# Side-chain choices for a nanobody against RelE

The target is RelE, the mRNA-degrading endonuclease of the RelBE toxin-antitoxin system.

Target sequence: MSEWDWELTDTARRDFDGLDEHARDRIASKLNEIVTDEWRDPPDHLEPLQGTPHQKLRVGPFRLGCRTDRTEHVLYVLRIRKRGGDAYRSDDD

Starting nanobody, numbered sequentially rather than by an antibody scheme: EVQLVESGGGLVQPGGSLTLSCAASGSLSSFLLMAWYRQAPGKKRELVAEIFDNGGTNYMDSVKGRFTISRDNAKNSVYLQMNSLRAEDTAVYYCAAIEDLSDSLVFTHWGQGTLVTVSS

Predicted complex (target, then binder):
Amino acid sequence: MSEWDWELTDTARRDFDGLDEHARDRIASKLNEIVTDEWRDPPDHLEPLQGTPHQKLRVGPFRLGCRTDRTEHVLYVLRIRKRGGDAYRSDDD
Amino acid sequence: EVQLVESGGGLVQPGGSLTLSCAASGSLSSFLLMAWYRQAPGKKRELVAEIFDNGGTNYMDSVKGRFTISRDNAKNSVYLQMNSLRAEDTAVYYCAAIEDLSDSLVFTHWGQGTLVTVSS
Repeated sequence: MSEWDWELTDTARRDFDGLDEHARDRIASKLNEIVTDEWRDPPDHLEPLQGTPHQKLRVGPFRLGCRTDRTEHVLYVLRIRKRGGDAYRSDDD
Repeated sequence: EVQLVESGGGLVQPGGSLTLSCAASGSLSSFLLMAWYRQAPGKKRELVAEIFDNGGTNYMDSVKGRFTISRDNAKNSVYLQMNSLRAEDTAVYYCAAIEDLSDSLVFTHWGQGTLVTVSS
């Protein structure tokens, strides 16, 4: 059984601190759910990104750039961005 | 203009050590993320190690316990200490950086590479 934690990089912390309280609570709640999930380790919750070894996690209108360390069991959040709804096509296609 | 310049590559015997350095030149900048990649002949470029702006690190499995990435923000430099070198570590090593974080988290700054050859 793995115990995982999540951490914000300095850049992601600045992104996070710039959000309203409801957005911060929702993002933290989702990250806590992921690192405590008994059935799926954090990497299994993440989507790959093209052209980089990093992954993404969607939380409502927010997209989190992520990286995991499977040895130390840490989910790093590298950046938090708000998207203007996913009903539109994005450049990440 | 920001440029990344690697140094420290060379020929070393198996079991030996090398320290690679990567210095940013030109305009000073803060880097969100710096990394070392390597590319062996006939293989894809692969991430070796990365270091985040909070000091967190990540390593490929085959180098864990042997390689250490570090950064010196005052010198705007990143280092790769390579110990217990093996023939499989032979490659051109590239420094890479993200100075502006994009949604894709793609490395946009690359050095020209430094060759490490591990041979008996």

Every structure and binding effect described here is a computed prediction, not a measurement.

1. Problem: The binder's L101, in CDR3, only grazes target R79. What does L101G do? Solution: It is predicted to strengthen binding, and this variant replaces the starting design as the reference. Glycine brushes target R79 and R81, while binder K64 loses its packing against target T71. These contacts do not explain the gain; the loop may benefit from extra room or flexibility.

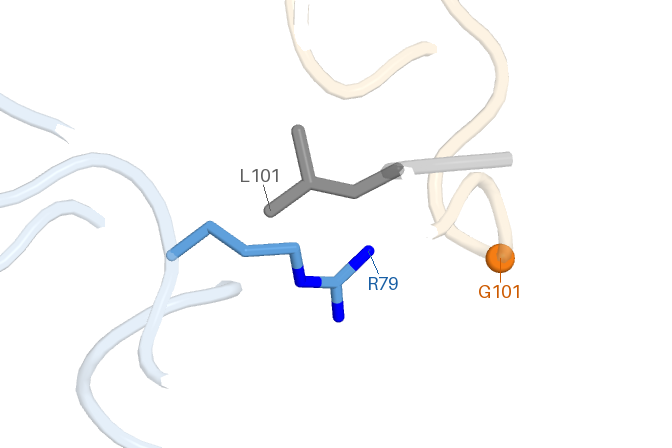
L101G near target R79, with the old side chain in gray, the new residue in orange and the target in blue. Only one of the repeated predictions is pictured each time, with dashes for its possible hydrogen bonds; some don't hold up in repeat predictions, and the text doesn't count them.

2. Problem: In CDR2, F52 rests against target T9, R67, Y76 and L78. How does the larger ring of F52W fare? Solution: Predicted affinity is far lower. The model cannot place the binder reliably, perhaps because tryptophan is too bulky for this site.

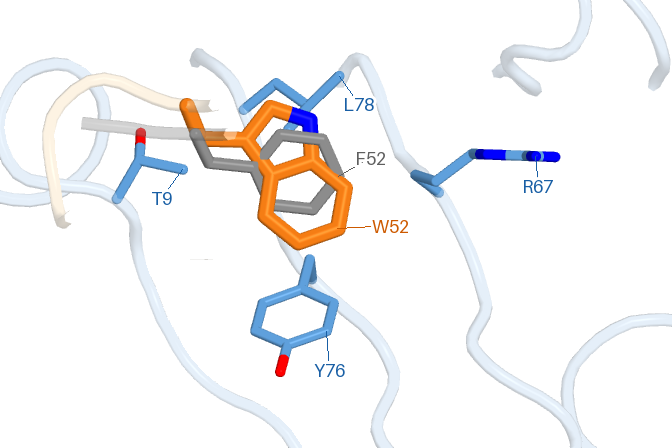
F52W with target T9, R67, Y76 and L78.

3. Problem: S102 in CDR3 makes a backbone hydrogen bond with target R79. What follows from S102Y? Solution: The substitution is expected to hurt. Tyrosine only skims R79, and binder D100 loses both its salt bridge to target R14 and its backbone bond to R79. A large side chain probably disturbs the loop shape behind these bonds.

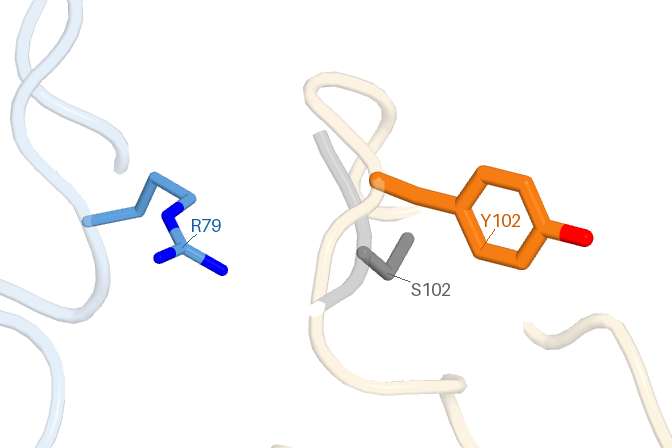
S102Y beside target R79.

4. Problem: F52V puts a small, branched side chain where the CDR2 ring meets target T9, R67, Y76 and L78. What is the effect? Solution: By the model, this variant is much less likely to bind. No dependable pose emerges, suggesting that hydrophobicity alone cannot replace phenylalanine's shape and reach.

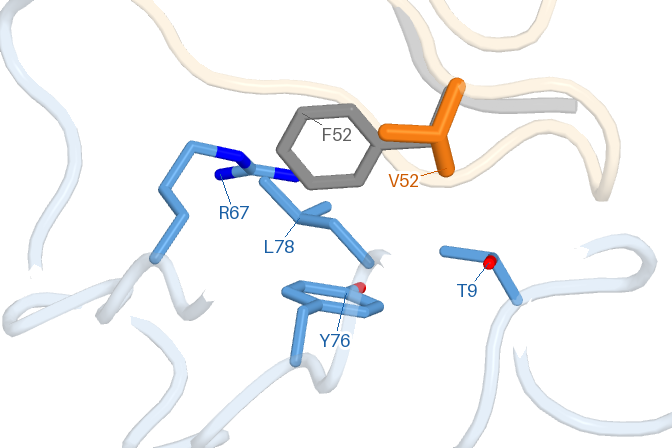
F52V among target T9, R67, Y76 and L78.

5. Problem: The reference's G101 lightly contacts target R79 and R81. How does CDR3 respond to G101Y? Solution: Binding is predicted to weaken sharply, and the binder's placement becomes uncertain. With glycine ahead of both leucine and tyrosine, this position seems to favor minimal bulk or a backbone shape that glycine adopts easily.

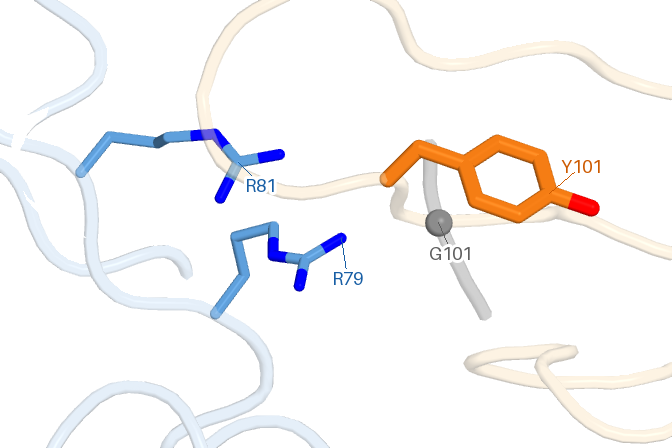
G101Y laid onto the earlier pose, with target R79 and R81.

6. Problem: What if F52T puts a small polar residue in place of the CDR2 ring that lies against target T9, R67, Y76 and L78? Solution: Predicted affinity is lower. Threonine keeps only T9, although binder E50 and N58 gain packing against target H54 and R67, respectively. Lost coverage is the likely cost, but the contacts leave unclear why threonine suffers less than the similarly sized valine.

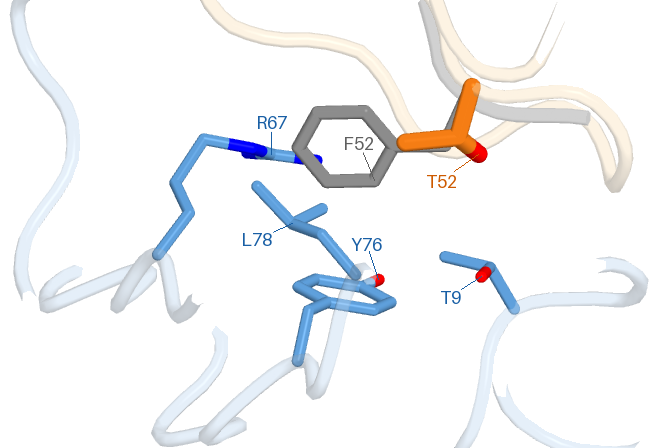
F52T with target T9, R67, Y76 and L78.

7. Problem: D53 in CDR2 hydrogen-bonds to the backbone of target D10 and T11 and to the T11 side chain, while lying against the like-charged D10. What does the neutral D53T do? Solution: It is expected to hurt badly. The model finds no convincing pose, so aspartate's hydrogen bonds may be worth more than any relief from repulsion.

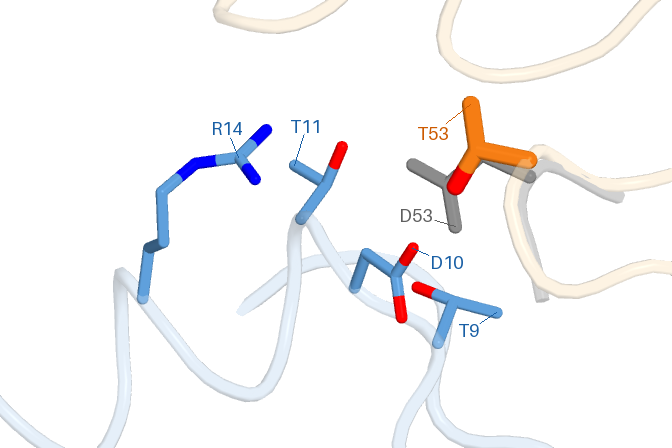
D53T laid onto the earlier pose, with target T9, D10, T11 and R14.

8. Problem: The CDR2 residue E50 forms a hydrogen bond with target H54 and a salt bridge with target R67. How does E50A compare? Solution: Predicted affinity falls steeply, with no well-defined complex. Alanine's methyl group can make neither interaction, which plausibly removes a polar anchor.

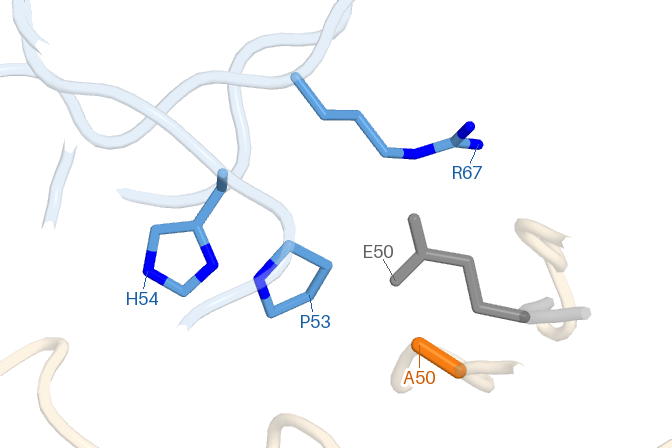
E50A near target P53, H54 and R67.

9. Problem: G56 in CDR2 has only a glancing contact with target Y76. What comes of adding a ring with G56Y? Solution: The model makes this variant far less likely to bind. Tyrosine hydrogen-bonds to target E7 and leans on E7 and Y76, but binder K64 loses its hydrogen bond to target T71, and binder F107 leaves target H54. The added bulk may unsettle the wider interface.

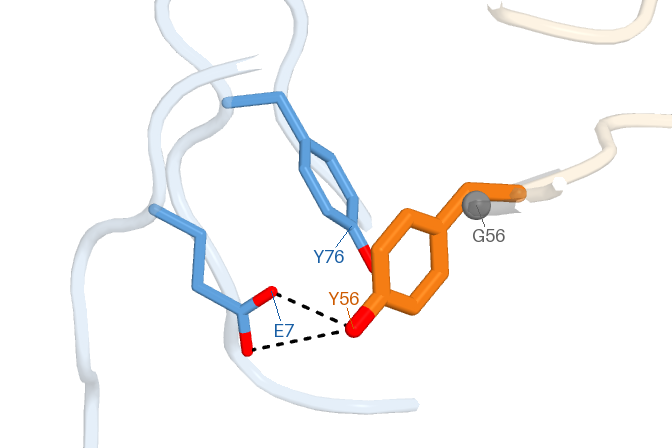
G56Y with target E7 and Y76.

10. Problem: F107 in CDR3 sits against target H54. What happens with F107N? Solution: It is predicted to weaken binding. Asparagine finds no lasting partner and the pose shifts. Binder L33, I98 and D100 gain contacts, but binder L47 leaves target P53, and the hydrogen bonds from E50 to target H54 and from K64 to target T71 disappear. The ring probably helps seat the binder.

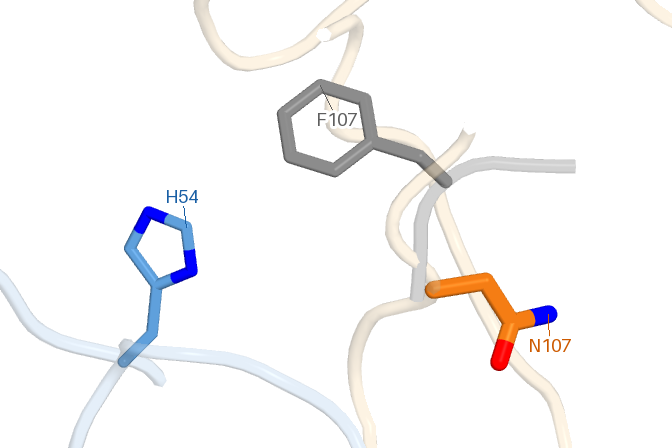
F107N beside target H54.

11. Problem: D100 in CDR3 has a hydrogen bond to target T11, a salt bridge to target R14 and a backbone bond to target R79. How does D100L fare? Solution: Predicted affinity is much lower, and no trustworthy pose remains. Leucine cannot replace the polar side-chain contacts, which may matter in this reference.

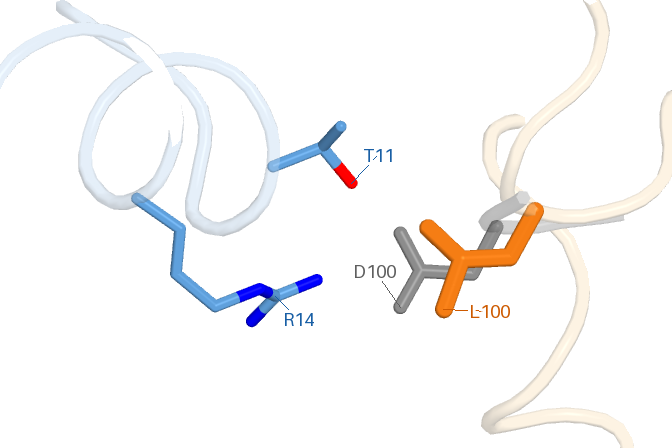
D100L with target T11 and R14.

12. Problem: G56V adds a compact side chain where the CDR2 glycine just reaches target Y76. What is the result? Solution: The substitution is expected to hurt. Valine presses against Y76, but binder F107 again loses target H54. Tyrosine causes the same loss, suggesting that a side chain here buys local contact at the expense of the overall fit.

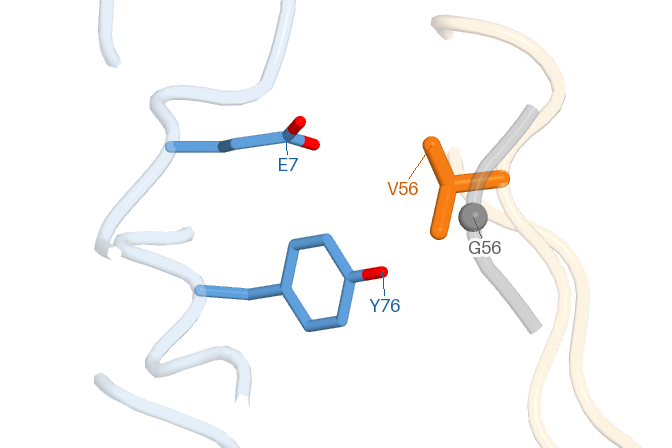
G56V near target E7 and Y76.

13. Problem: What does the beta-branched D100I do in place of the CDR3 aspartate that bonds to target T11, R14 and R79? Solution: Binding is predicted to weaken greatly. As with leucine, the model cannot settle on a pose. An aliphatic side chain seems a poor match for these polar neighbors.

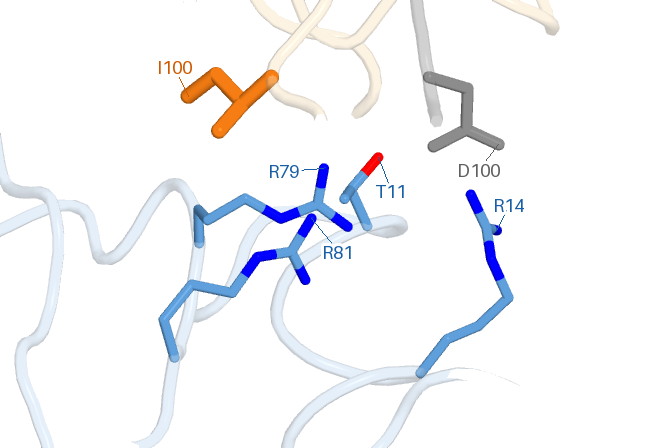
D100I laid onto the earlier pose, with target T11, R14, R79 and R81.

14. Problem: N58 in CDR2 makes only faint contact with target R67 and T68. How does N58V compare? Solution: Predicted affinity is far higher, and this variant becomes the reference. Valine nestles against target R67 and Y76. Binder L33, E50 and K64 gain packing against target L78, H54 and T71, respectively, though D100 loses its salt bridge to target R14. Valine likely suits the nonpolar surface offered by a tyrosine ring and an arginine's carbon chain.

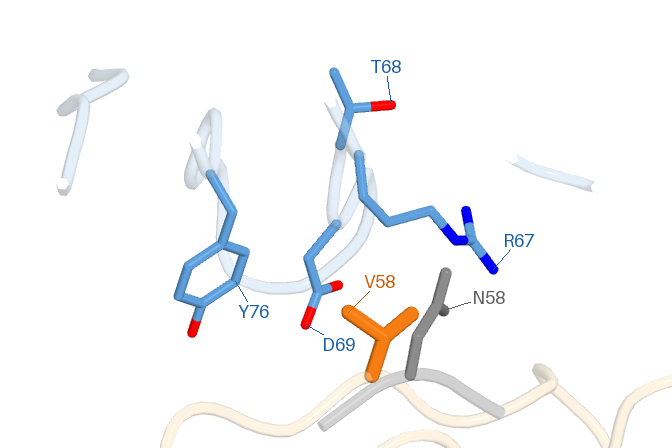
N58V with target R67, T68, D69 and Y76.

15. Problem: E50 in CDR2 now rests on target H54, hydrogen-bonds to it and pairs with target R67. What does E50T change? Solution: The variant is much less likely to bind, by the model. Threonine keeps both interactions with H54, but the salt bridge is gone and the pose differs. Together with E50A, this points to glutamate's charge and reach as the important features.

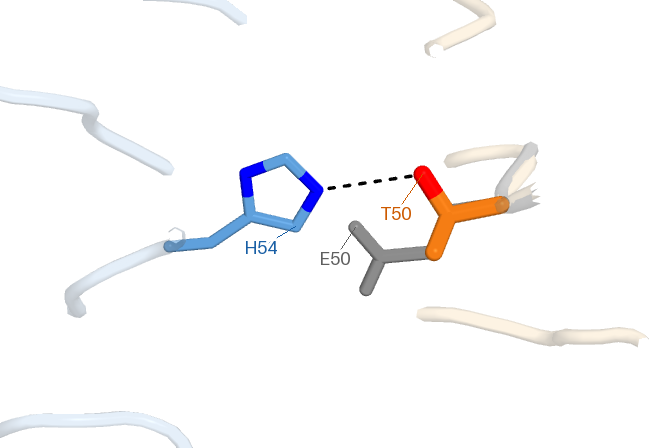
E50T and target H54, with the old binder laid onto the new pose.

16. Problem: The binder's N54, in CDR2, hydrogen-bonds to the backbone of target L8 and lies against target T9. What follows from N54H? Solution: It is expected to help, and it joins the reference. Histidine keeps T9, hydrogen-bonds to target E7 instead of L8 and adds target Y76, while binder F107 loses contact with target P53. The ring's advantage may be that it combines hydrogen bonding with a flat packing surface.

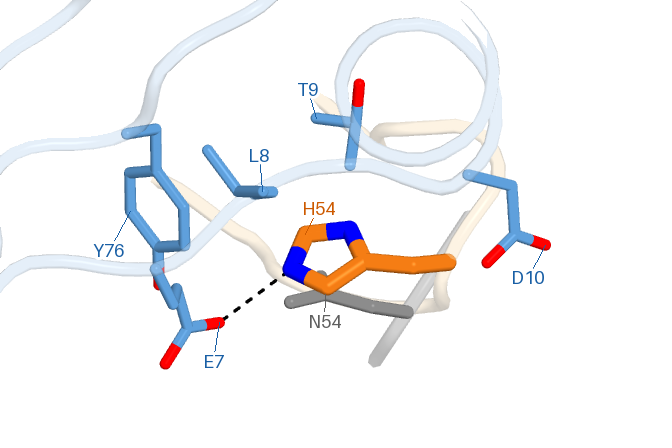
N54H among target E7, L8, T9, D10 and Y76.

17. Problem: F107K swaps the CDR3 ring that touches target H54 for a flexible, charged chain. How does it fare? Solution: Predicted affinity drops. Lysine holds no stable contact. Binder D100 gains a salt bridge to target R81 and some packing is exchanged, but binder S102 loses its backbone bond to target R79. As with asparagine, a polar residue seems unable to stand in for the ring.

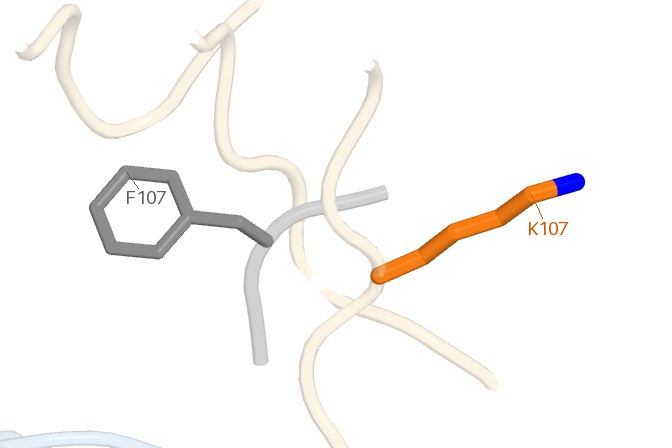
F107K, with the old binder laid onto the new pose and no target residue near enough to draw.

18. Problem: The binder's own H54 hydrogen-bonds to target E7 and contacts target T9 and Y76. What does H54R do in CDR2? Solution: It is predicted to weaken binding severely. Arginine forms a salt bridge with target D10 but gives up all of histidine's partners. A compact residue apparently fits here better than a long, charged one.

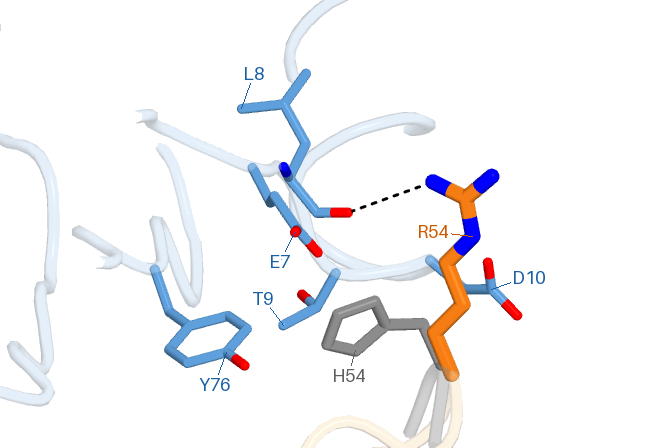
Binder H54R with target E7, L8, T9, D10 and Y76.

19. Problem: In the current reference, D100 in CDR3 only brushes target T11, R14, R79 and R81. What is the effect of D100Y? Solution: Predicted affinity is about the same, so the reference keeps aspartate. Tyrosine rests against T11. There may now be little bonding to lose, but leucine and isoleucine appear only in an earlier reference, so side chain and background cannot be separated.

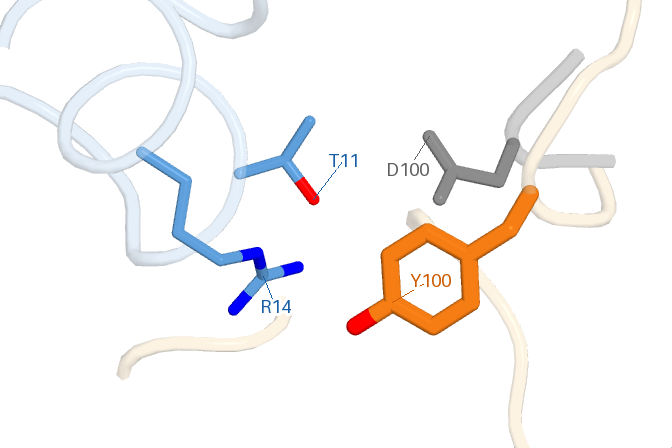
D100Y near target T11 and R14.

The best design overall carries L101G, N58V and N54H, and its predicted affinity is far higher than that of the start.

Final sequence: EVQLVESGGGLVQPGGSLTLSCAASGSLSSFLLMAWYRQAPGKKRELVAEIFDHGGTVYMDSVKGRFTISRDNAKNSVYLQMNSLRAEDTAVYYCAAIEDGSDSLVFTHWGQGTLVTVSS

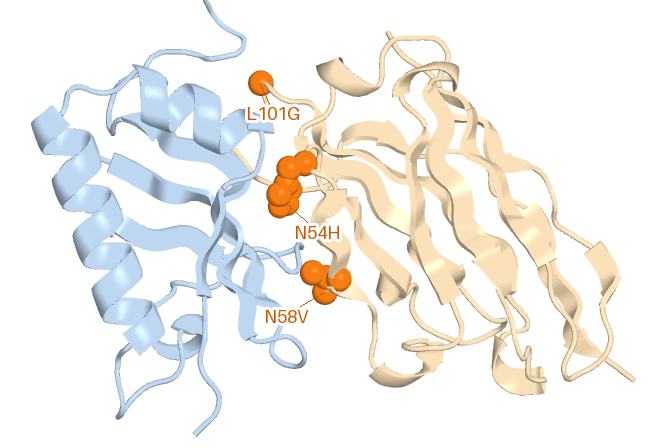
The final complex, with the target in pale blue, the binder in pale orange and the changes L101G, N58V and N54H marked by orange spheres.

Against RelE, the predictions favor a closely fitted CDR2. That means glutamate at 50 for target H54 and R67, phenylalanine at 52 across target T9, R67, Y76 and L78, and aspartate at 53 for the backbone of target D10 and T11. Histidine at 54 and valine at 58 add packing around target Y76.

In CDR3, they favor glycine at 101, serine at 102 and phenylalanine at 107 against target H54. Binder D103 pairs with target R81, and L105 sits among target L49, H54 and G65, though no variant tests either.

The predictions argue against resizing F52, neutralizing E50 or D53, adding bulk at 56, 101 or 102, and placing arginine at 54 or a polar residue at 107. They also disfavor aliphatic residues at 100, at least while aspartate makes polar bonds there. A new contact counts for little in these predictions when it comes at the cost of the surrounding fit.